The target is a B30.2/SPRY domain-containing protein from Otomorpha, possibly just one domain of it: MTSSATANVILDPNTGNPFLVLSSDGRSVRTETHSEFESKRNHHEYQKKYKHQYNGWTCVQATEGYNKGKHYWEVDVKGKNDWRIGVVKESAPREGFSKLNTATGYWTLRLQLGHLVALTEPVTKLNQAPPSKIGVHLDYEKGKLTFYDAENRKHIYTFEEEFRETVYPVFGTVETEKPLRII

The starting binder is a nanobody: EVQLVESGGGLVQPGGSLRLSCAASGRTFNTFSKGWYRQAPGKGRELVAGIDIEIGIKGYADSVKGRFTISRDNAKNTLYLQMNSLRPEDTAVYYCAFGREIFYYGTVGFIAYWGQGTLVTVSS

Folding the sequences together gives this model.
Amino acid sequence: MTSSATANVILDPNTGNPFLVLSSDGRSVRTETHSEFESKRNHHEYQKKYKHQYNGWTCVQATEGYNKGKHYWEVDVKGKNDWRIGVVKESAPREGFSKLNTATGYWTLRLQLGHLVALTEPVTKLNQAPPSKIGVHLDYEKGKLTFYDAENRKHIYTFEEEFRETVYPVFGTVETEKPLRII
Amino acid sequence: EVQLVESGGGLVQPGGSLRLSCAASGRTFNTFSKGWYRQAPGKGRELVAGIDIEIGIKGYADSVKGRFTISRDNAKNTLYLQMNSLRPEDTAVYYCAFGREIFYYGTVGFIAYWGQGTLVTVSS
């Protein structure tokens, strides 16, 4: 009976790289501007370091992870030239600039420099136009994470993986003007 | 700290070629994504070409695809831009820039290092 109901994905500010700016509703993220960066330098009061906090890559994960069931969420990336979207396992590295690919517990697509890729090891180049809205479907038991162009209802890529830990939605951005928004 | 010094700019006729170099000092050349930006008179600074450090992909602005090639020599800590079939609209100050992840589109607060720029003038 169960369709894959849209998950209520909310960004966890405690995991976000310090250069990220999250909206108050926890659904939008962008990178801080130069002006904002300079203002923070003058108020040198850092928050307590939290488990899973990114301190190299400008990524953030969701508050809720999944270890069973089917989950679906959508992300508005209209107008963005660079993004990272997928899931990360509980034990994967978040610190520094470790590789973020399937070998390290990341199952993500990335748009960068005009190229859409799946961050497999080695990388898988995708020969599709960048979508403006991405649907992400996790079937934990079947070990499938599937990406869709949600506006055109078109399949993009499916990771096949035997998940053994809790996985969390994860998001990365480097742009200040065009936020990544969870719908 | 990384210092970036561009060279290779100058005056060239339309249809000509130039090769820009960006010499980097410091020990972290291989840990940054790298790019060439340009700023034409009266315009903002825009990305021309870039190399991502994570997977090594290269990208180009539409206006230069097929004419410009970005490359690097890691042993010499040098980034290059080969510019062929130059046009008057390519006239600009060209800058190299290195950034950890924040690399693109003049969103400048997070590019770690900029060079001082080298002028390219394309005219007959």

The site spans target strands bearing Arg84, Arg110, Gln112, His115 and Val117, loops bearing Phe19, Trp57, Phe97, Leu113 and Val174, and helical His34 and Phe37. Initially, the binder's CDR2 meets the strand residues and Leu113, while CDR3 lies against the aromatic loop residues and Val174. Numbering is sequential along each chain, not an antibody scheme. Every structure and binding effect here is computed, not measured.

## Candidate 1: Glu54Gly

Predicted engagement with the target falls with Glu54Gly, so the starting sequence remains the working design. In CDR2, Glu54 forms salt bridges with target Arg84 and Arg110, whereas glycine makes no stable contact. Losing that charge pairing probably outweighs a new contact between binder Ile102 and target Leu113.

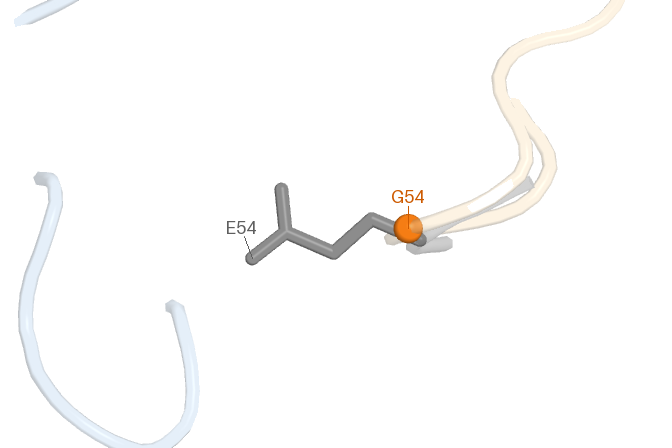
Glu54Gly, with the old binder overlaid on the new pose; close-ups show old side chains in gray, new ones in orange and target residues in blue, though none is near enough here. Throughout, dashed lines are the polar contacts of just the one model drawn; the text follows the consensus of the predictions, so the two can differ.

## Candidate 2: Arg100Lys

Relative to the working design, Arg100Lys leaves the modelled association about the same and is not kept. This CDR3 arginine rests against target Phe97, and lysine reaches Trp57 as well. Both are long, positive side chains that can lie along aromatic rings, which may make them interchangeable.

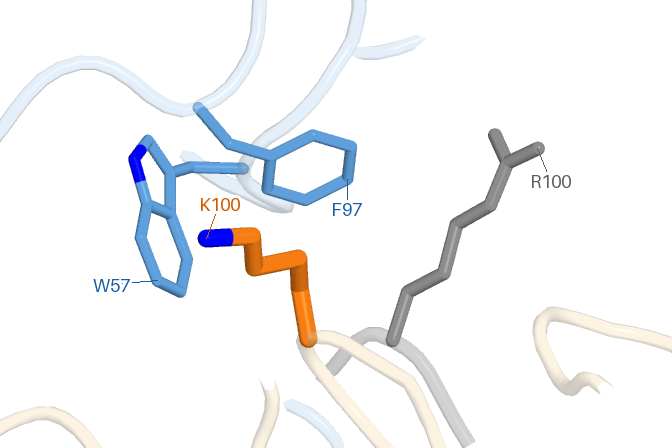
Arg100Lys beside target Trp57 and Phe97.

## Candidate 3: Glu101Val and Phe110Tyr

Glu101Val with Phe110Tyr computes as roughly equivalent, and neither is retained. In CDR3, valine keeps the glutamate's contact with target Val174 but loses Trp57, while the ring at binder position 110 trades target Phe19 for Phe37. Binder Asp52 gains a salt bridge to target Arg110. The gains and losses may simply balance.

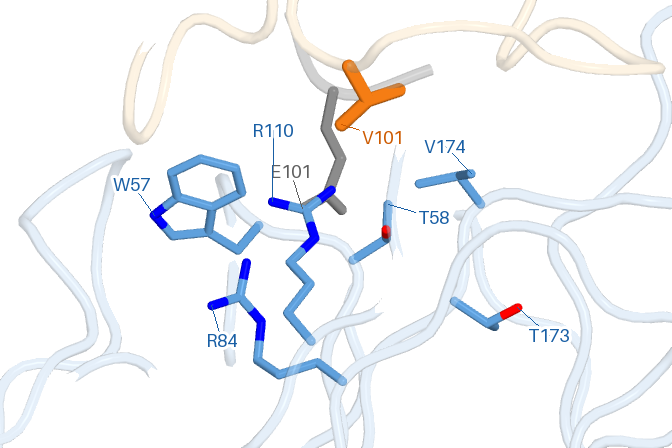
Glu101Val among target Trp57, Thr58, Arg84, Arg110, Thr173 and Val174.

## Candidate 4: Gly109Ser

The Gly109Ser variant is expected to bind about as well as the working design, which stays unchanged. Neither residue at this CDR3 position touches the target consistently, so the small polar side chain seems to have little to act on.

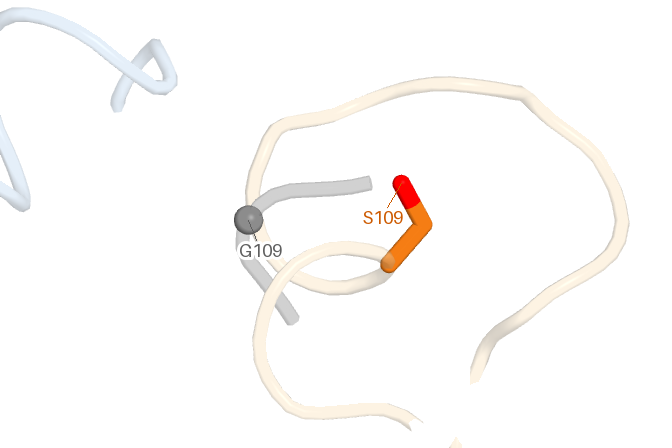
Gly109Ser, with the old binder overlaid on the new pose and no target residue close enough to draw.

## Candidate 5: Gly56Asp

On its own, Gly56Asp appears to favor binding in the model, and it enters the working design. The CDR2 glycine has no lasting target contact, and aspartate only grazes target Lys125. Charge attraction or a less flexible loop could help, but so faint a contact does not explain the gain.

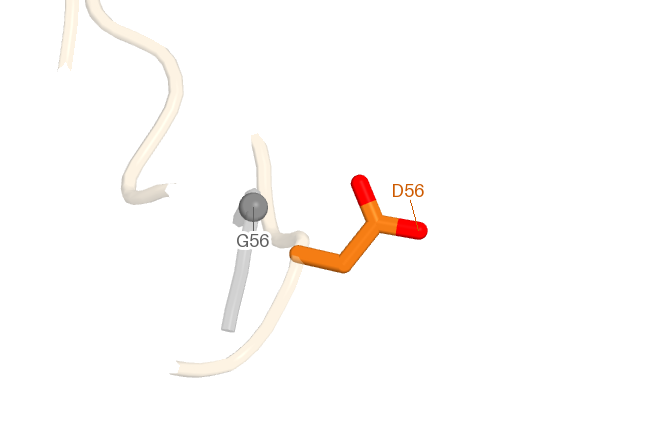
Gly56Asp, with no target residue close enough to draw.

## Candidate 6: Asp52Leu

Asp52Leu brings a loss of predicted affinity and is dropped. In the working design, this CDR2 aspartate forms a salt bridge with target Arg110 and a hydrogen bond with Gln112. Leucine sits against target Gln112 and Leu113 but can make neither bond, which is the likely cost. Other contacts rearrange too: binder Leu47 gains target Leu113, for example, while binder Ile55 loses target Val123.

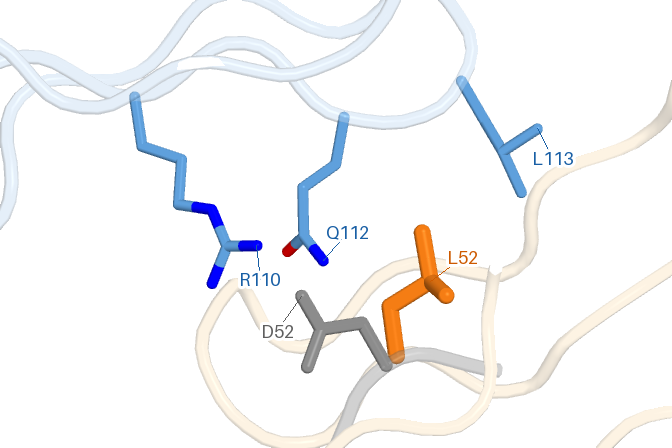
Asp52Leu beside target Arg110, Gln112 and Leu113.

## Candidate 7: Ile55Phe

With Ile55Phe, predicted engagement drops sharply, so isoleucine stays. In CDR2 it nestles against target Gln112, Val117 and Val123. Phenylalanine keeps Val123 and reaches Leu119 but leaves the other two. Both side chains are hydrophobic, so shape probably matters: the flat ring seems unable to sit where the compact branch does.

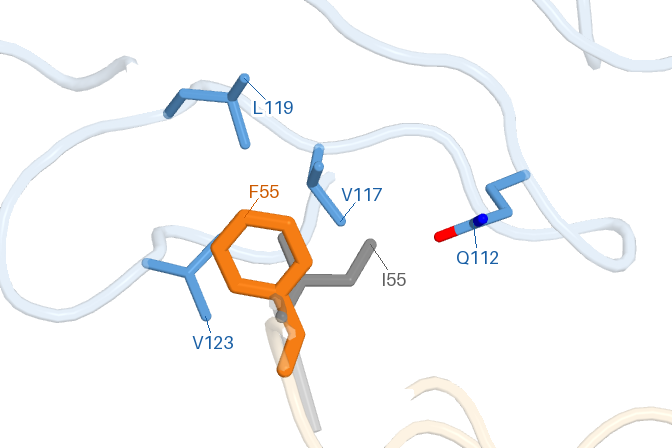
Ile55Phe among target Gln112, Val117, Leu119 and Val123.

## Candidate 8: Ile51Trp and Glu101Trp

Together, Ile51Trp and Glu101Trp scarcely alter the modelled association and are not carried forward. CDR2 position 51 only brushes target Leu113 with either residue. Binder Glu101 lies against target Trp57 and Val174 and, in the working design, hydrogen-bonds to target Thr58. Tryptophan gives up that bonding but touches all these residues plus Phe97, perhaps an even exchange.

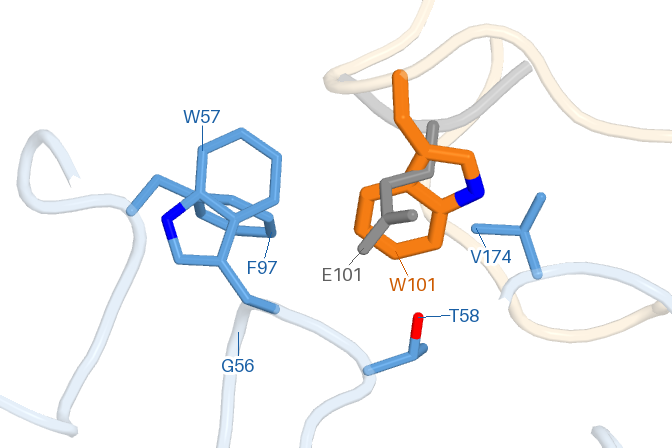
Glu101Trp among target Gly56, Trp57, Thr58, Phe97 and Val174.

## Candidate 9: Asp52Gly and Phe110Ser

Asp52Gly with Phe110Ser computes as worse, and both are discarded. Glycine forfeits the bonds to target Arg110 and Gln112. Binder Phe110, which now lies against target Thr31 and Thr58, becomes a serine touching Phe97 instead. Lost polar bonds and lost aromatic bulk could each contribute, and this pairing cannot separate them.

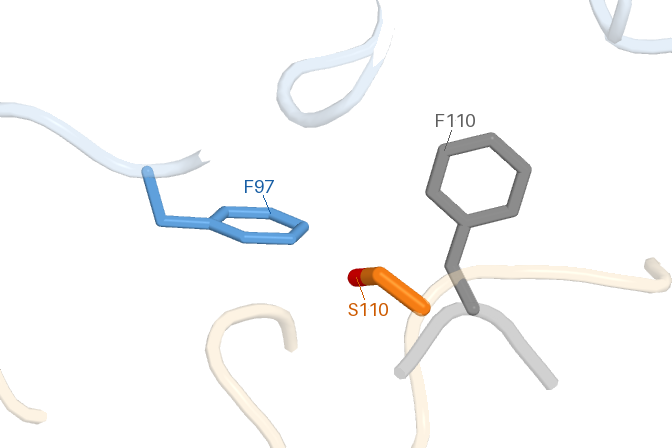
Phe110Ser near target Phe97, with the old binder overlaid on the new pose.

## Candidate 10: Glu101Lys and Phe103Thr

The variant carrying Glu101Lys and Phe103Thr is expected to bind far worse, and it is set aside. Lysine finds a salt bridge with target Asp82, but loses Trp57 and Thr58 and brings positive charge close to target Arg84 and Arg110. Also in CDR3, threonine loses the contact Phe103 makes with target Leu113. Repulsion, lost hydrophobic contact or both may be responsible.

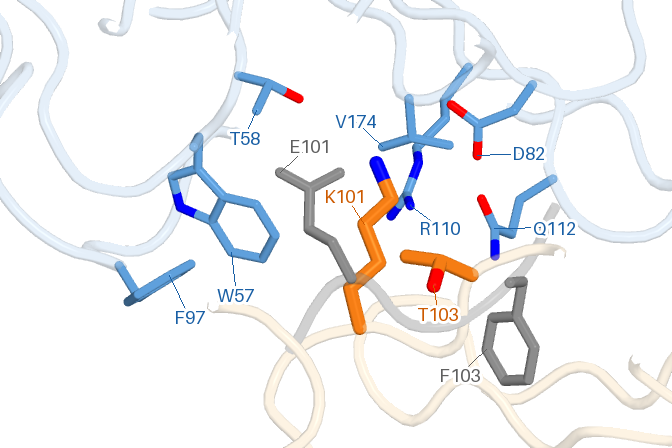
Glu101Lys and Phe103Thr with target Trp57, Thr58, Asp82, Phe97, Arg110, Gln112 and Val174.

## Candidate 11: Glu101Ile

Taken alone, Glu101Ile looks neutral for predicted binding and is not adopted. Isoleucine loses the hydrogen bonding to target Thr58, keeps Trp57 and Val174, and adds Phe97, while binder Thr107 picks up target Thr176. As the valine and tryptophan variants suggest, nonpolar contact can apparently stand in for the acid here.

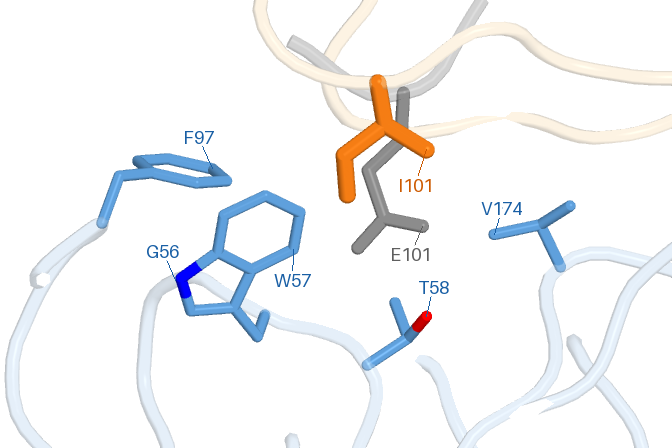
Glu101Ile among target Gly56, Trp57, Thr58, Phe97 and Val174.

## Candidate 12: Asp52Trp and Phe110Leu

Asp52Trp with Phe110Leu gives lower predicted affinity, leaving the working design as it is. Tryptophan lies against target Gln112 and Leu113 without the aspartate's bonds, and leucine keeps target Thr58 while swapping Thr31 for Phe19. The pose shifts, and binder Lys58 loses its backbone hydrogen bond to target His115. Neither mutation is isolated, but every replacement of Asp52, small or large, accompanies a decline, which points to its polar bonds.

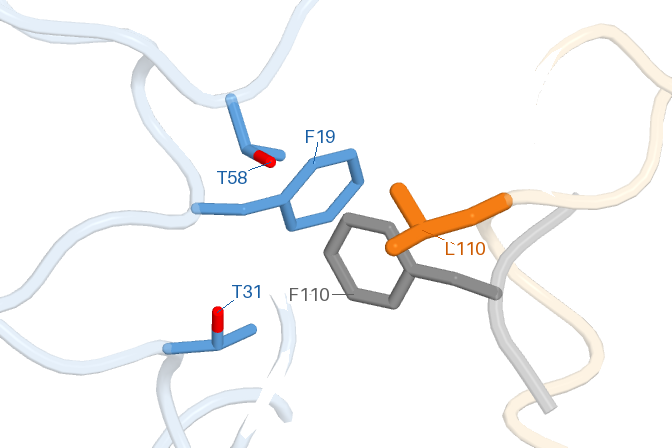
Phe110Leu beside target Phe19, Thr31 and Thr58.

## Candidate 13: Gly50Glu

Modelled engagement is much poorer with Gly50Glu, so glycine remains. This CDR2 residue just skims target Leu113. With glutamate the binder cannot be placed reliably, so there are no new contacts to interpret. There may simply be no room for a long, charged side chain.

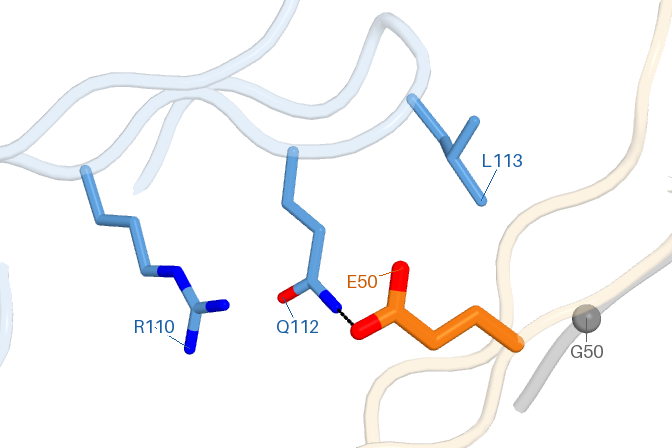
Gly50Glu with target Arg110, Gln112 and Leu113.

## Candidate 14: Asp56Asn and Arg100Pro

Asp56Asn and Arg100Pro together strengthen the predicted association, and both join the working design. Asparagine gives up the faint contact with target Lys125, while proline sits against target Trp57 as well as Phe97. The pose shifts: binder Glu101 and Phe103 gain target Gln112, although Glu101 leaves Val174 and CDR2 loses its Val123 contact and His115 hydrogen bond.

Proline suits aromatic faces and may stiffen CDR3. Lysine reaches the same rings without benefit, however, so touching Trp57 seems insufficient, and neither mutation can be credited alone.

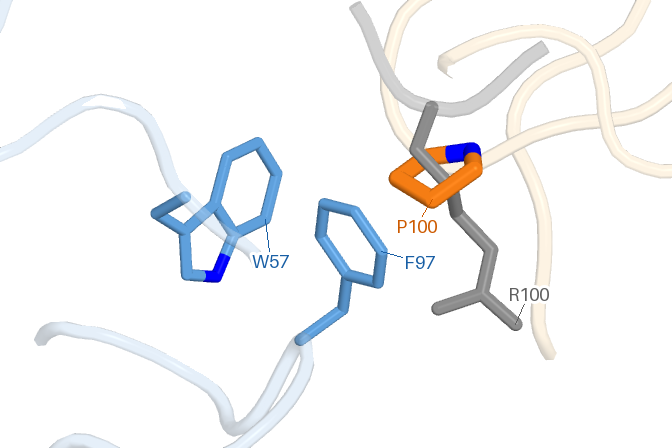
Arg100Pro beside target Trp57 and Phe97.

## Candidate 15: Ser33Leu

Ser33Leu computes as better and is kept. The CDR1 serine makes no persistent contact, and leucine only lightly meets target Gln112 and Leu113. The pose shifts again, bringing binder Asn30 onto target Phe97 and binder Phe32 onto target Trp57 and Phe97. The benefit is probably indirect, through this recruitment of CDR1, and it comes despite binder Glu54 losing its salt bridges to target Arg84 and Arg110.

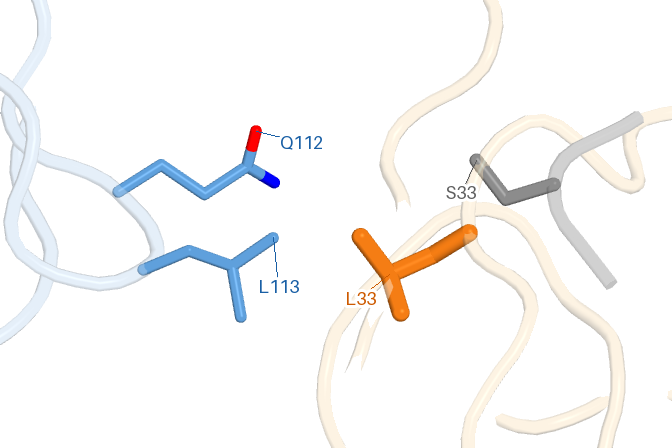
Ser33Leu beside target Gln112 and Leu113.

## What the target wants

The best design overall carries Ser33Leu, Gly56Asn and Arg100Pro, and is predicted to bind far better than the start, with a confidently modelled interface: EVQLVESGGGLVQPGGSLRLSCAASGRTFNTFLKGWYRQAPGKGRELVAGIDIEINIKGYADSVKGRFTISRDNAKNTLYLQMNSLRPEDTAVYYCAFGPEIFYYGTVGFIAYWGQGTLVTVSS

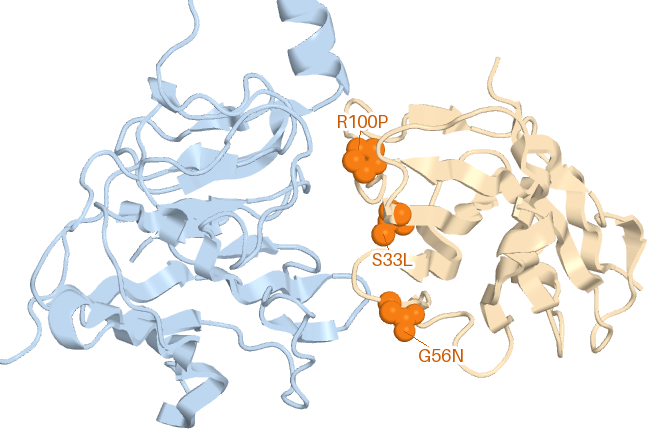
The final complex, with the target pale blue, the binder pale orange and side chains that differ from the start as orange spheres.

The predictions favor ring-shaped side chains, binder Phe32 and Pro100, against target Trp57 and Phe97, with leucine at neighboring position 33. In CDR2 they favor aspartate at 52 to bond with target Gln112, compact isoleucine at 55 against target Val123, and glycine at 50. Asparagine or aspartate serves at 56; in the final model Asn56 makes a backbone hydrogen bond to target Lys125. Glutamate is preferred to glycine at 54, although its final partner is target Lys99, so the particular salt bridge seems negotiable.

Binder position 101 accepts an acid, which finally pairs with target Arg110, or a hydrophobic residue. Binder Ile57 and Ile102 against target Leu113, Tyr104 against target Asp82 and Val174, and Val108 and Phe110 against target Phe19 also carry the final interface, though none is varied alone.

The predictions argue against removing the acid at 52, an aromatic ring at 55 and glutamate at 50. They also disfavor lysine at 101 combined with threonine at 103, which puts positive charge beside the target's arginines and gives up a hydrophobic contact.